Recognition of the 2-oxoglutarate oxidoreductase beta subunit by a minibinder

The surface covered by the binder on the beta subunit of 2-oxoglutarate oxidoreductase comprised an exposed strand and the helices and loops around it. The 69-residue starting design laid its first strand along that edge and rested its first helix on the largely nonpolar patch alongside. All structures and outcomes described here were computed, and none was tested in the laboratory.

Target sequence: MPTSEDYKGQVPAWCPGCGNFQILSAVKHALVELGIEPWEVLMVSGIGQSGKLPHYMKCHTFNGLHGRTLPVATAAKLANHSLHVIAVAGDGDCYGEGGNHFLHAIRKNPNITLLVHDNQIYGLTKGQASPTTAKGTRTKVQPSGVPAEPLNPLALAISQDCSFVARGFAGDPEHLKELIKTAITHRGFSLLDILQPCVTFNKVNTFKWYRERIYKLEAEYDPYDRMKAFERALEWGEKIPNGIFYKKDKDTLEEMFPTIREEPLVRQKFSIEDVKSEIEKFY

Starting binder sequence: SFEVNIRLVKPPNKDEAERIAIAIAIAIAIAFGFDDDDDDVIKKFEETAKKLKKRFKDGEDVDFTIPFS

Co-folded model of the target and the binder:
Amino acid sequence: MPTSEDYKGQVPAWCPGCGNFQILSAVKHALVELGIEPWEVLMVSGIGQSGKLPHYMKCHTFNGLHGRTLPVATAAKLANHSLHVIAVAGDGDCYGEGGNHFLHAIRKNPNITLLVHDNQIYGLTKGQASPTTAKGTRTKVQPSGVPAEPLNPLALAISQDCSFVARGFAGDPEHLKELIKTAITHRGFSLLDILQPCVTFNKVNTFKWYRERIYKLEAEYDPYDRMKAFERALEWGEKIPNGIFYKKDKDTLEEMFPTIREEPLVRQKFSIEDVKSEIEKFY
Amino acid sequence: SFEVNIRLVKPPNKDEAERIAIAIAIAIAIAFGFDDDDDDVIKKFEETAKKLKKRFKDGEDVDFTIPFS
């Protein structure tokens, strides 16, 4: 059984009070409670403060390709489907720069988990609007207010029949931990959008602002009804639902390839004797 | 230009270390060459895997950076 110490990485450099600390803790506890060892996990991220979460964990990591987190995560899963693959991105990275890859992941349904740190701010030091920033919100770049309507990533994912769609909150780490556990164990592409207030750059959507609006989906809520899930995903304002909005059992991308379905590509016989000089060319 | 940072943690044995390193190497190569509409996806995986498999076969923790220009 792994422990939280087995996952302990470098001390995080985030500002005190940042919601990323609670997300990091929730991820580690989720993995520990699932009995997943650090060498069984690959975490993939892009850039930005949210993308630094894997830097602070002791597990396999791949970091640095802005907007391409999901292609990398998908390829890793296809190559070795016995790995638990977790993609981590900020909302600007995922829904902005990587938005086409987000839609492709939904369509292809690879067995990977996407954790989106949704703070409604794009850019670490500039406080720019992200695709999820509310219209009219004043930022340093948009002092007269954001002119565009916000993207609704949950409604978008549900409309395209994404096999797992959930929302969590950094201010409720126990509930977030359980959502992460469920997302990881789901067989298919799991979207977990995590409301993560940026206390430095977002003076509108604070922890208090969310606490006053967030409610958990009721026990009787049916997560298999796509039309009801879509309707609930449209709720935003005075009430913001959290929990698992939608689930669907679908074949995964890796199951659709007969050559890797029963055995991961890395365990299959193929010649690698030709690769020495090619590997060196990669550098 | 940008940098990709990769960390590998020690697995229980050399065979697992090799499989993990190769999966990451394949992910790198395919992510740069992957086309969503390409019928040759499996062939690209196999060709890329051949290129990168040997680099990652030891079971020690590895931390390295791949620069791109």

At the outset, binder N5 and R7 paired through their backbones with target N63 and T61. The following loop lay against target W39, while the helix reached target L42, F62, A75 and A79. Each mutant was made from the best design so far, called the baseline, and compared with it.

The first mutant, E16Q with I28L, was superior by the score and became the baseline. In the binder's first helix, E16 had made no lasting contact, whereas the neutral glutamine lay against target W39. Leucine at position 28 kept the contact that isoleucine had made with target F62. The binder also shifted, bringing its I20, A23 and I26 against target L83, A76 and A75, while its P11 drew away from W39. Closer seating of the helix may have been the benefit, but neither change could be credited alone.

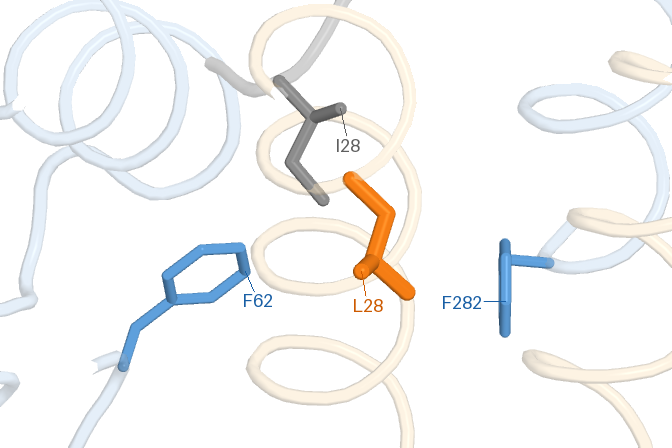
Binder change I28L near target F62 and F282, with the old side chain in gray, the new one in orange and target residues in blue. In every panel, a dashed line is a polar contact in that particular model; a bond that most other predictions lack is treated as absent in the text.

K10Y with E18R proved inferior by the score. Tyrosine in the binder's loop only grazed target W39, as lysine had, and helix position 18 had no persistent partner as either glutamate or arginine. The binder moved, making some contacts elsewhere but losing those of its A23, I26 and A27 with target A76, A75 and F62. That rearrangement was a possible cause.

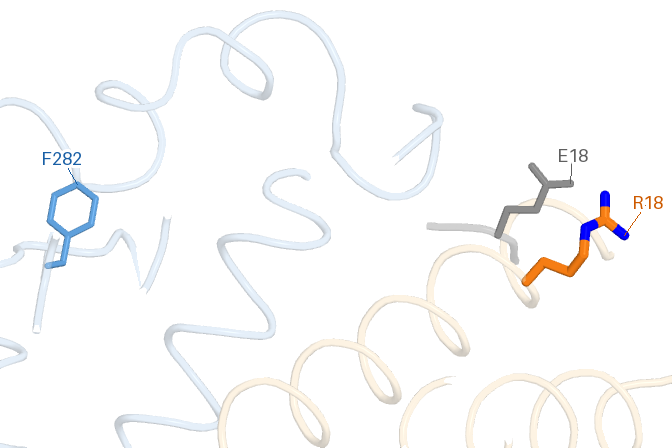
Binder change E18R, with target F282.

The score also placed E3L with K10H as inferior to the baseline. Strand position 3 of the binder merely brushed target N63 and G64 with either side chain, and histidine gave up the faint contact of K10 with target W39. The same three helix contacts disappeared as in the preceding mutant, and a new salt bridge from binder D35 to target R68 evidently did not compensate.

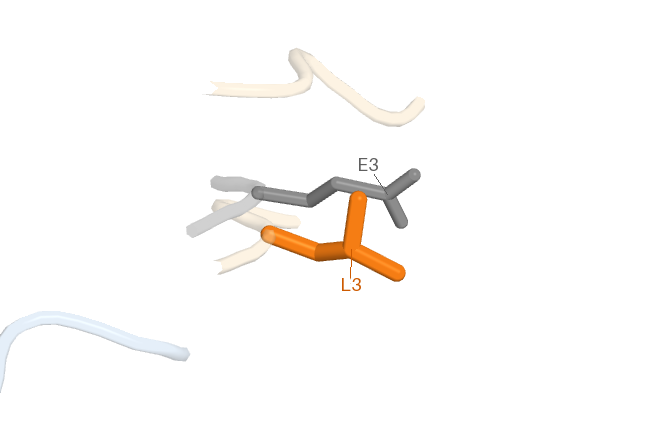
Binder change E3L, with no target residue near enough to be drawn.

F2A with A23Q was far inferior by the score. Alanine removed the light contact of binder F2, on the first strand, with target G64. In the helix, A23 had sat against target A76, but the longer glutamine instead hydrogen-bonded to target N80 and touched V266. The pose shifted, and binder I20, I26 and A27 lost contacts with target L83, A75 and F62. A site suited to a methyl group may have been unable to take glutamine without displacing the helix, although the missing phenylalanine could also have contributed.

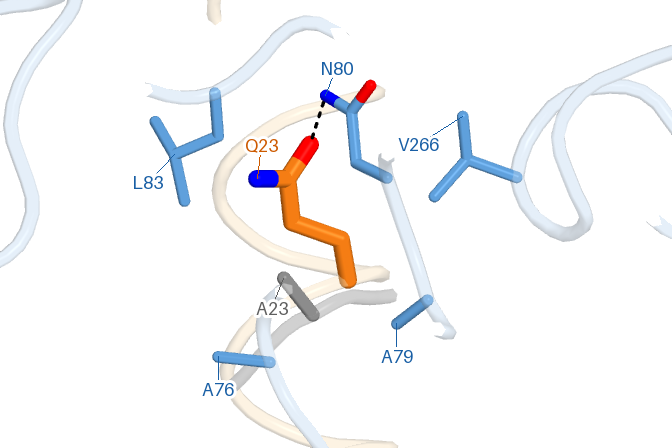
Binder change A23Q among target A76, A79, N80, L83 and V266.

E3L with E46Y was comparable to the baseline by the score and was not kept. Binder L3 again remained at the fringe of target N63 and G64. In the second helix, tyrosine hydrogen-bonded to the backbone of target F270, where glutamate had had no regular partner, but this brought no net advantage. The return of E3L without a penalty suggested that K10H had been the earlier liability, unless E46Y was masking a cost.

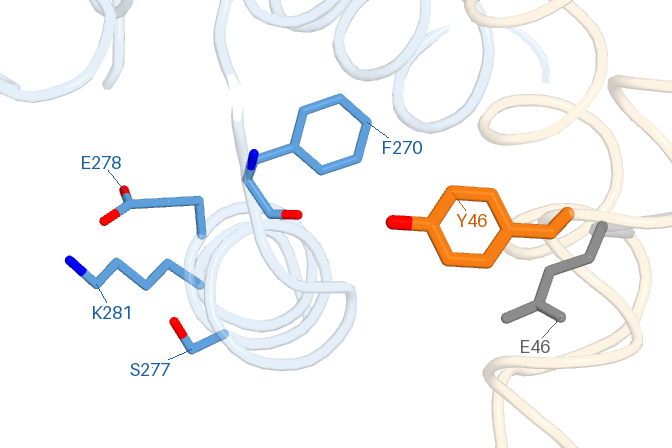
Binder change E46Y near target F270, S277, E278 and K281.

With V9I and P11T, both in the binder's loop, the design was superior by the score, and both changes were carried forward. Isoleucine retained valine's contacts with target P38, W39, K58 and C59 and its backbone hydrogen bond to H60, and added packing against that histidine. Threonine settled on target W39, which proline had scarcely reached. As the pose adjusted, binder R7 gained a hydrogen bond to the backbone of target C59, and binder I22 and I26 met target V266 and V275. Replacing the rigid proline may have let the loop fit more closely.

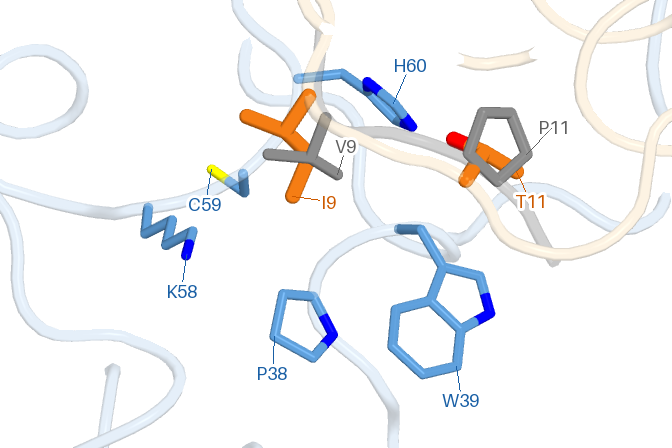
Binder changes V9I and P11T beside target P38, W39, K58, C59 and H60.

N5H with A31D gave a mutant inferior by the score. Binder strand position 5 kept its backbone pairing with target N63. Toward the end of the first helix, A31 had touched target L65, and aspartate now lay against F62, L65 and V72, with a backbone hydrogen bond to R68. Placing a carboxylate among nonpolar side chains costs it favorable interactions with water, which may have outweighed the added contact. Binder D35 also lost its salt bridge to target R68.

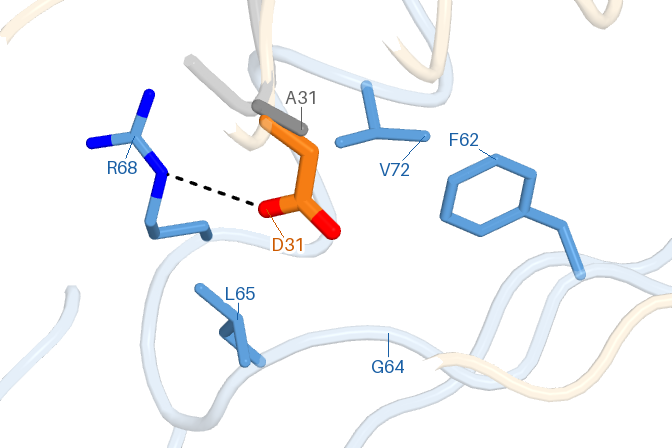
Binder change A31D among target F62, G64, L65, R68 and V72.

The helix changes E18Q and R19E left the design essentially level by the score, and the baseline stood. Binder position 18 still had no stable partner. R19 had only skimmed target N80 and S82, whereas glutamate lay against target V266 and R267 and formed a salt bridge with the latter. Exposed ion pairs often yield little because water competes for both charges, and small losses elsewhere, including that of binder I26 on target A75, may have offset any gain.

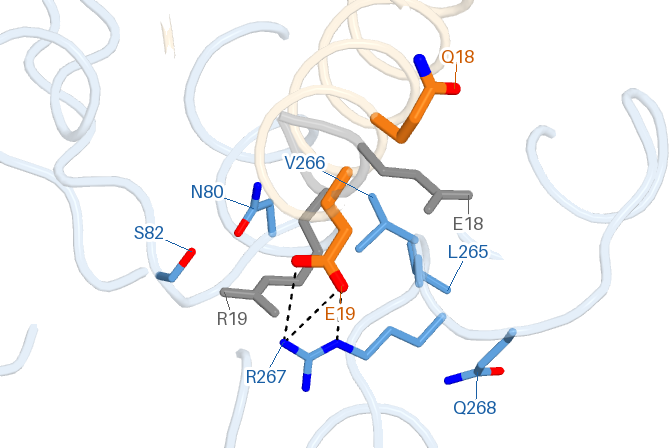
Binder changes R19E and E18Q near target N80, S82, L265, V266, R267 and Q268.

R7K with I24L was inferior by the score, conservative though both changes were. From the binder's strand, R7 had hydrogen-bonded to the backbone of target P54, M57 and C59. Lysine kept only the M57 bond of these three, while still pairing with target T61 and now leaning on it. In the helix, L24 added target F62 to the L42 contact that isoleucine had made, but binder I26, A27 and I30 each lost a contact. The likeliest interpretation was that a single amino group could not replace a guanidinium able to reach several carbonyls, although I24L was not tested separately.

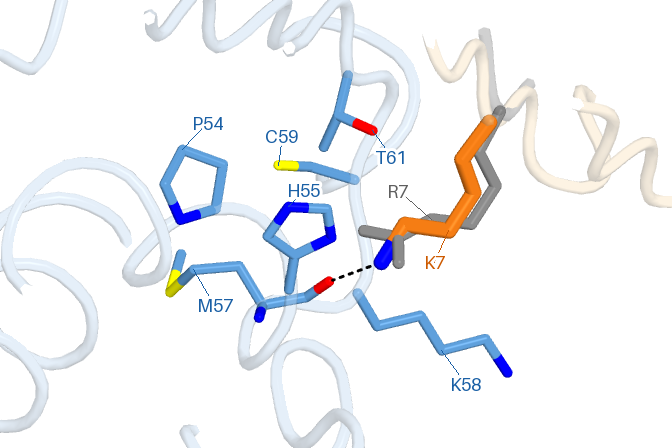
Binder change R7K with target P54, H55, M57, K58, C59 and T61.

By the score, L8A with I22Y was far inferior. Binder L8, on the strand, had rested on target H60, which alanine hardly reached. Helix residue I22 had lain against target V266, whereas tyrosine made only a glancing contact with F270. Both changes thus surrendered aliphatic packing, a plausible reason for the decline, though their shares could not be separated.

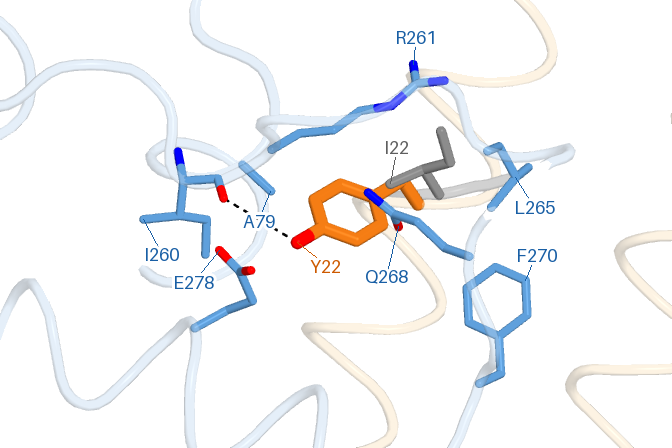
Binder change I22Y near target A79, I260, R261, L265, Q268, F270 and E278.

F2N with A27H likewise came out far inferior by the score. Binder F2 had by then been lying on target L65, and A27 on target F62, but neither replacement held a contact. The binder shifted, and its I20, I22 and I24 parted from target H60, V266 and L42. An imidazole was probably too bulky and polar for this face of the helix. Loss of the aromatic ring at position 2, shared with the F2A mutant, was another possible cause.

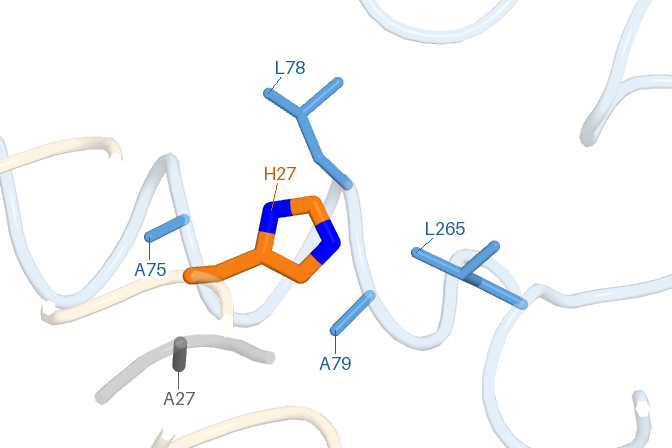
Binder change A27H, with the old binder laid onto the new pose, near target A75, L78, A79 and L265.

I9V with E18K was superior by the score and replaced the baseline. The restored valine in the binder's loop gave up target P38 but held the other contacts of isoleucine. At helix position 18, lysine lay against target L265, presumably through its methylene groups, making a contact that glutamate, arginine and glutamine had not sustained. Binder T11 also acquired a hydrogen bond to target H60, although binder R7 lost its bond to target C59.

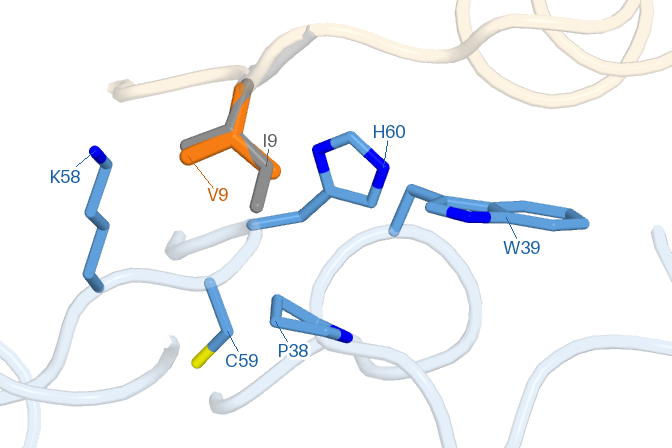
Binder change I9V beside target P38, W39, K58, C59 and H60.

The mutant carrying I20D and A49M was far inferior by the score. Binder position 49, in the second helix, had no sustained target contact before or after. In the first helix, aspartate stayed against target H60, as isoleucine had, and hydrogen-bonded to H60 and N80, while the bond from binder T11 to H60 vanished. The new polar interactions probably failed to repay the cost of removing water from a charge at a formerly nonpolar contact, though an effect of methionine on the binder's own fold could not be excluded.

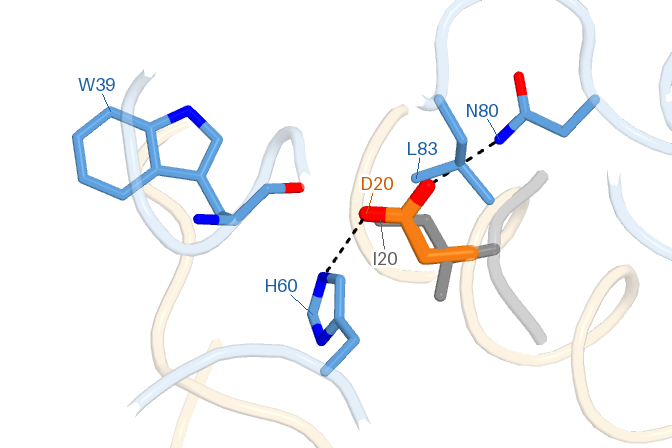
Binder change I20D among target W39, H60, N80 and L83.

N5H with V9I was inferior by the score. Binder H5 preserved asparagine's contact with target H55 and its pairing with N63. Isoleucine recovered target P38, and binder R7 regained its bond to target C59, so the contacts did not explain the decline. N5H had now appeared in two inferior mutants, which also weakened the case against A31D. Isoleucine at position 9 had figured in both a gain and a setback, leaving its merit unresolved.

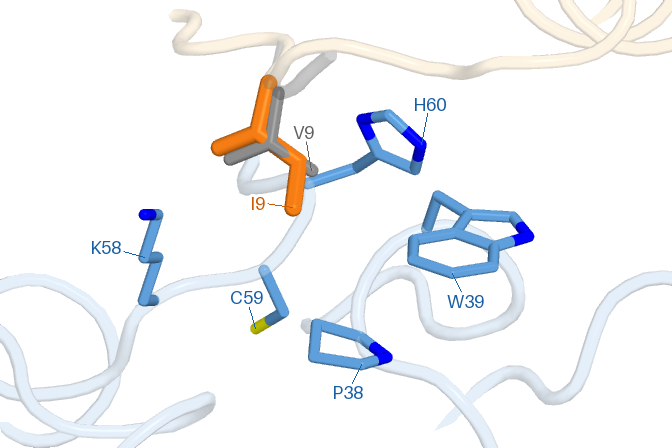
Binder change V9I with target P38, W39, K58, C59 and H60.

The best design was therefore the baseline established by I9V with E18K. It differed from the start by P11T, E16Q, E18K and I28L, was far superior to it by the score, and had a confidently predicted interface.

Final binder sequence: SFEVNIRLVKTPNKDQAKRIAIAIAIALAIAFGFDDDDDDVIKKFEETAKKLKKRFKDGEDVDFTIPFS

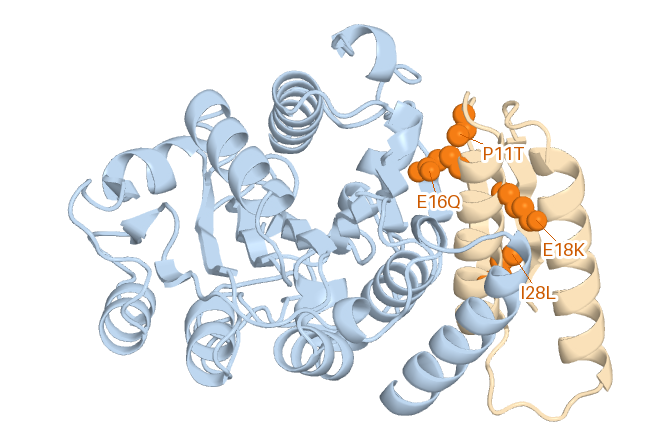
The final complex, with the target in pale blue, the binder in pale orange and side chains that differ from the start as orange spheres.

Taken together, the predictions favored a binder strand paired with target T61 and N63, carrying phenylalanine at position 2 against target L65, asparagine at 5, arginine at 7 for the backbone carbonyls around target M57, and leucine at 8 against target H60. Near target W39, the preferred designs had a branched aliphatic residue at binder position 9, lysine at 10, threonine at 11 and glutamine at 16. Along the helix, they had lysine at 18 beside target L265, isoleucine at 20, 22, 24, 26 and 30, leucine at 28 on target F62, and alanine at 23, 27 and 31 against target A76, F62 and L65.

Since changes came in pairs, these preferences remained inferences. The predictions argued against bulky polar residues at the binder's small helix positions, carboxylates at 20 and 31, and the loss of nonpolar packing at 2, 8 and 22. An added hydrogen bond or salt bridge at the rim brought no evident advantage over keeping the strand, loop and nonpolar helix face closely fitted.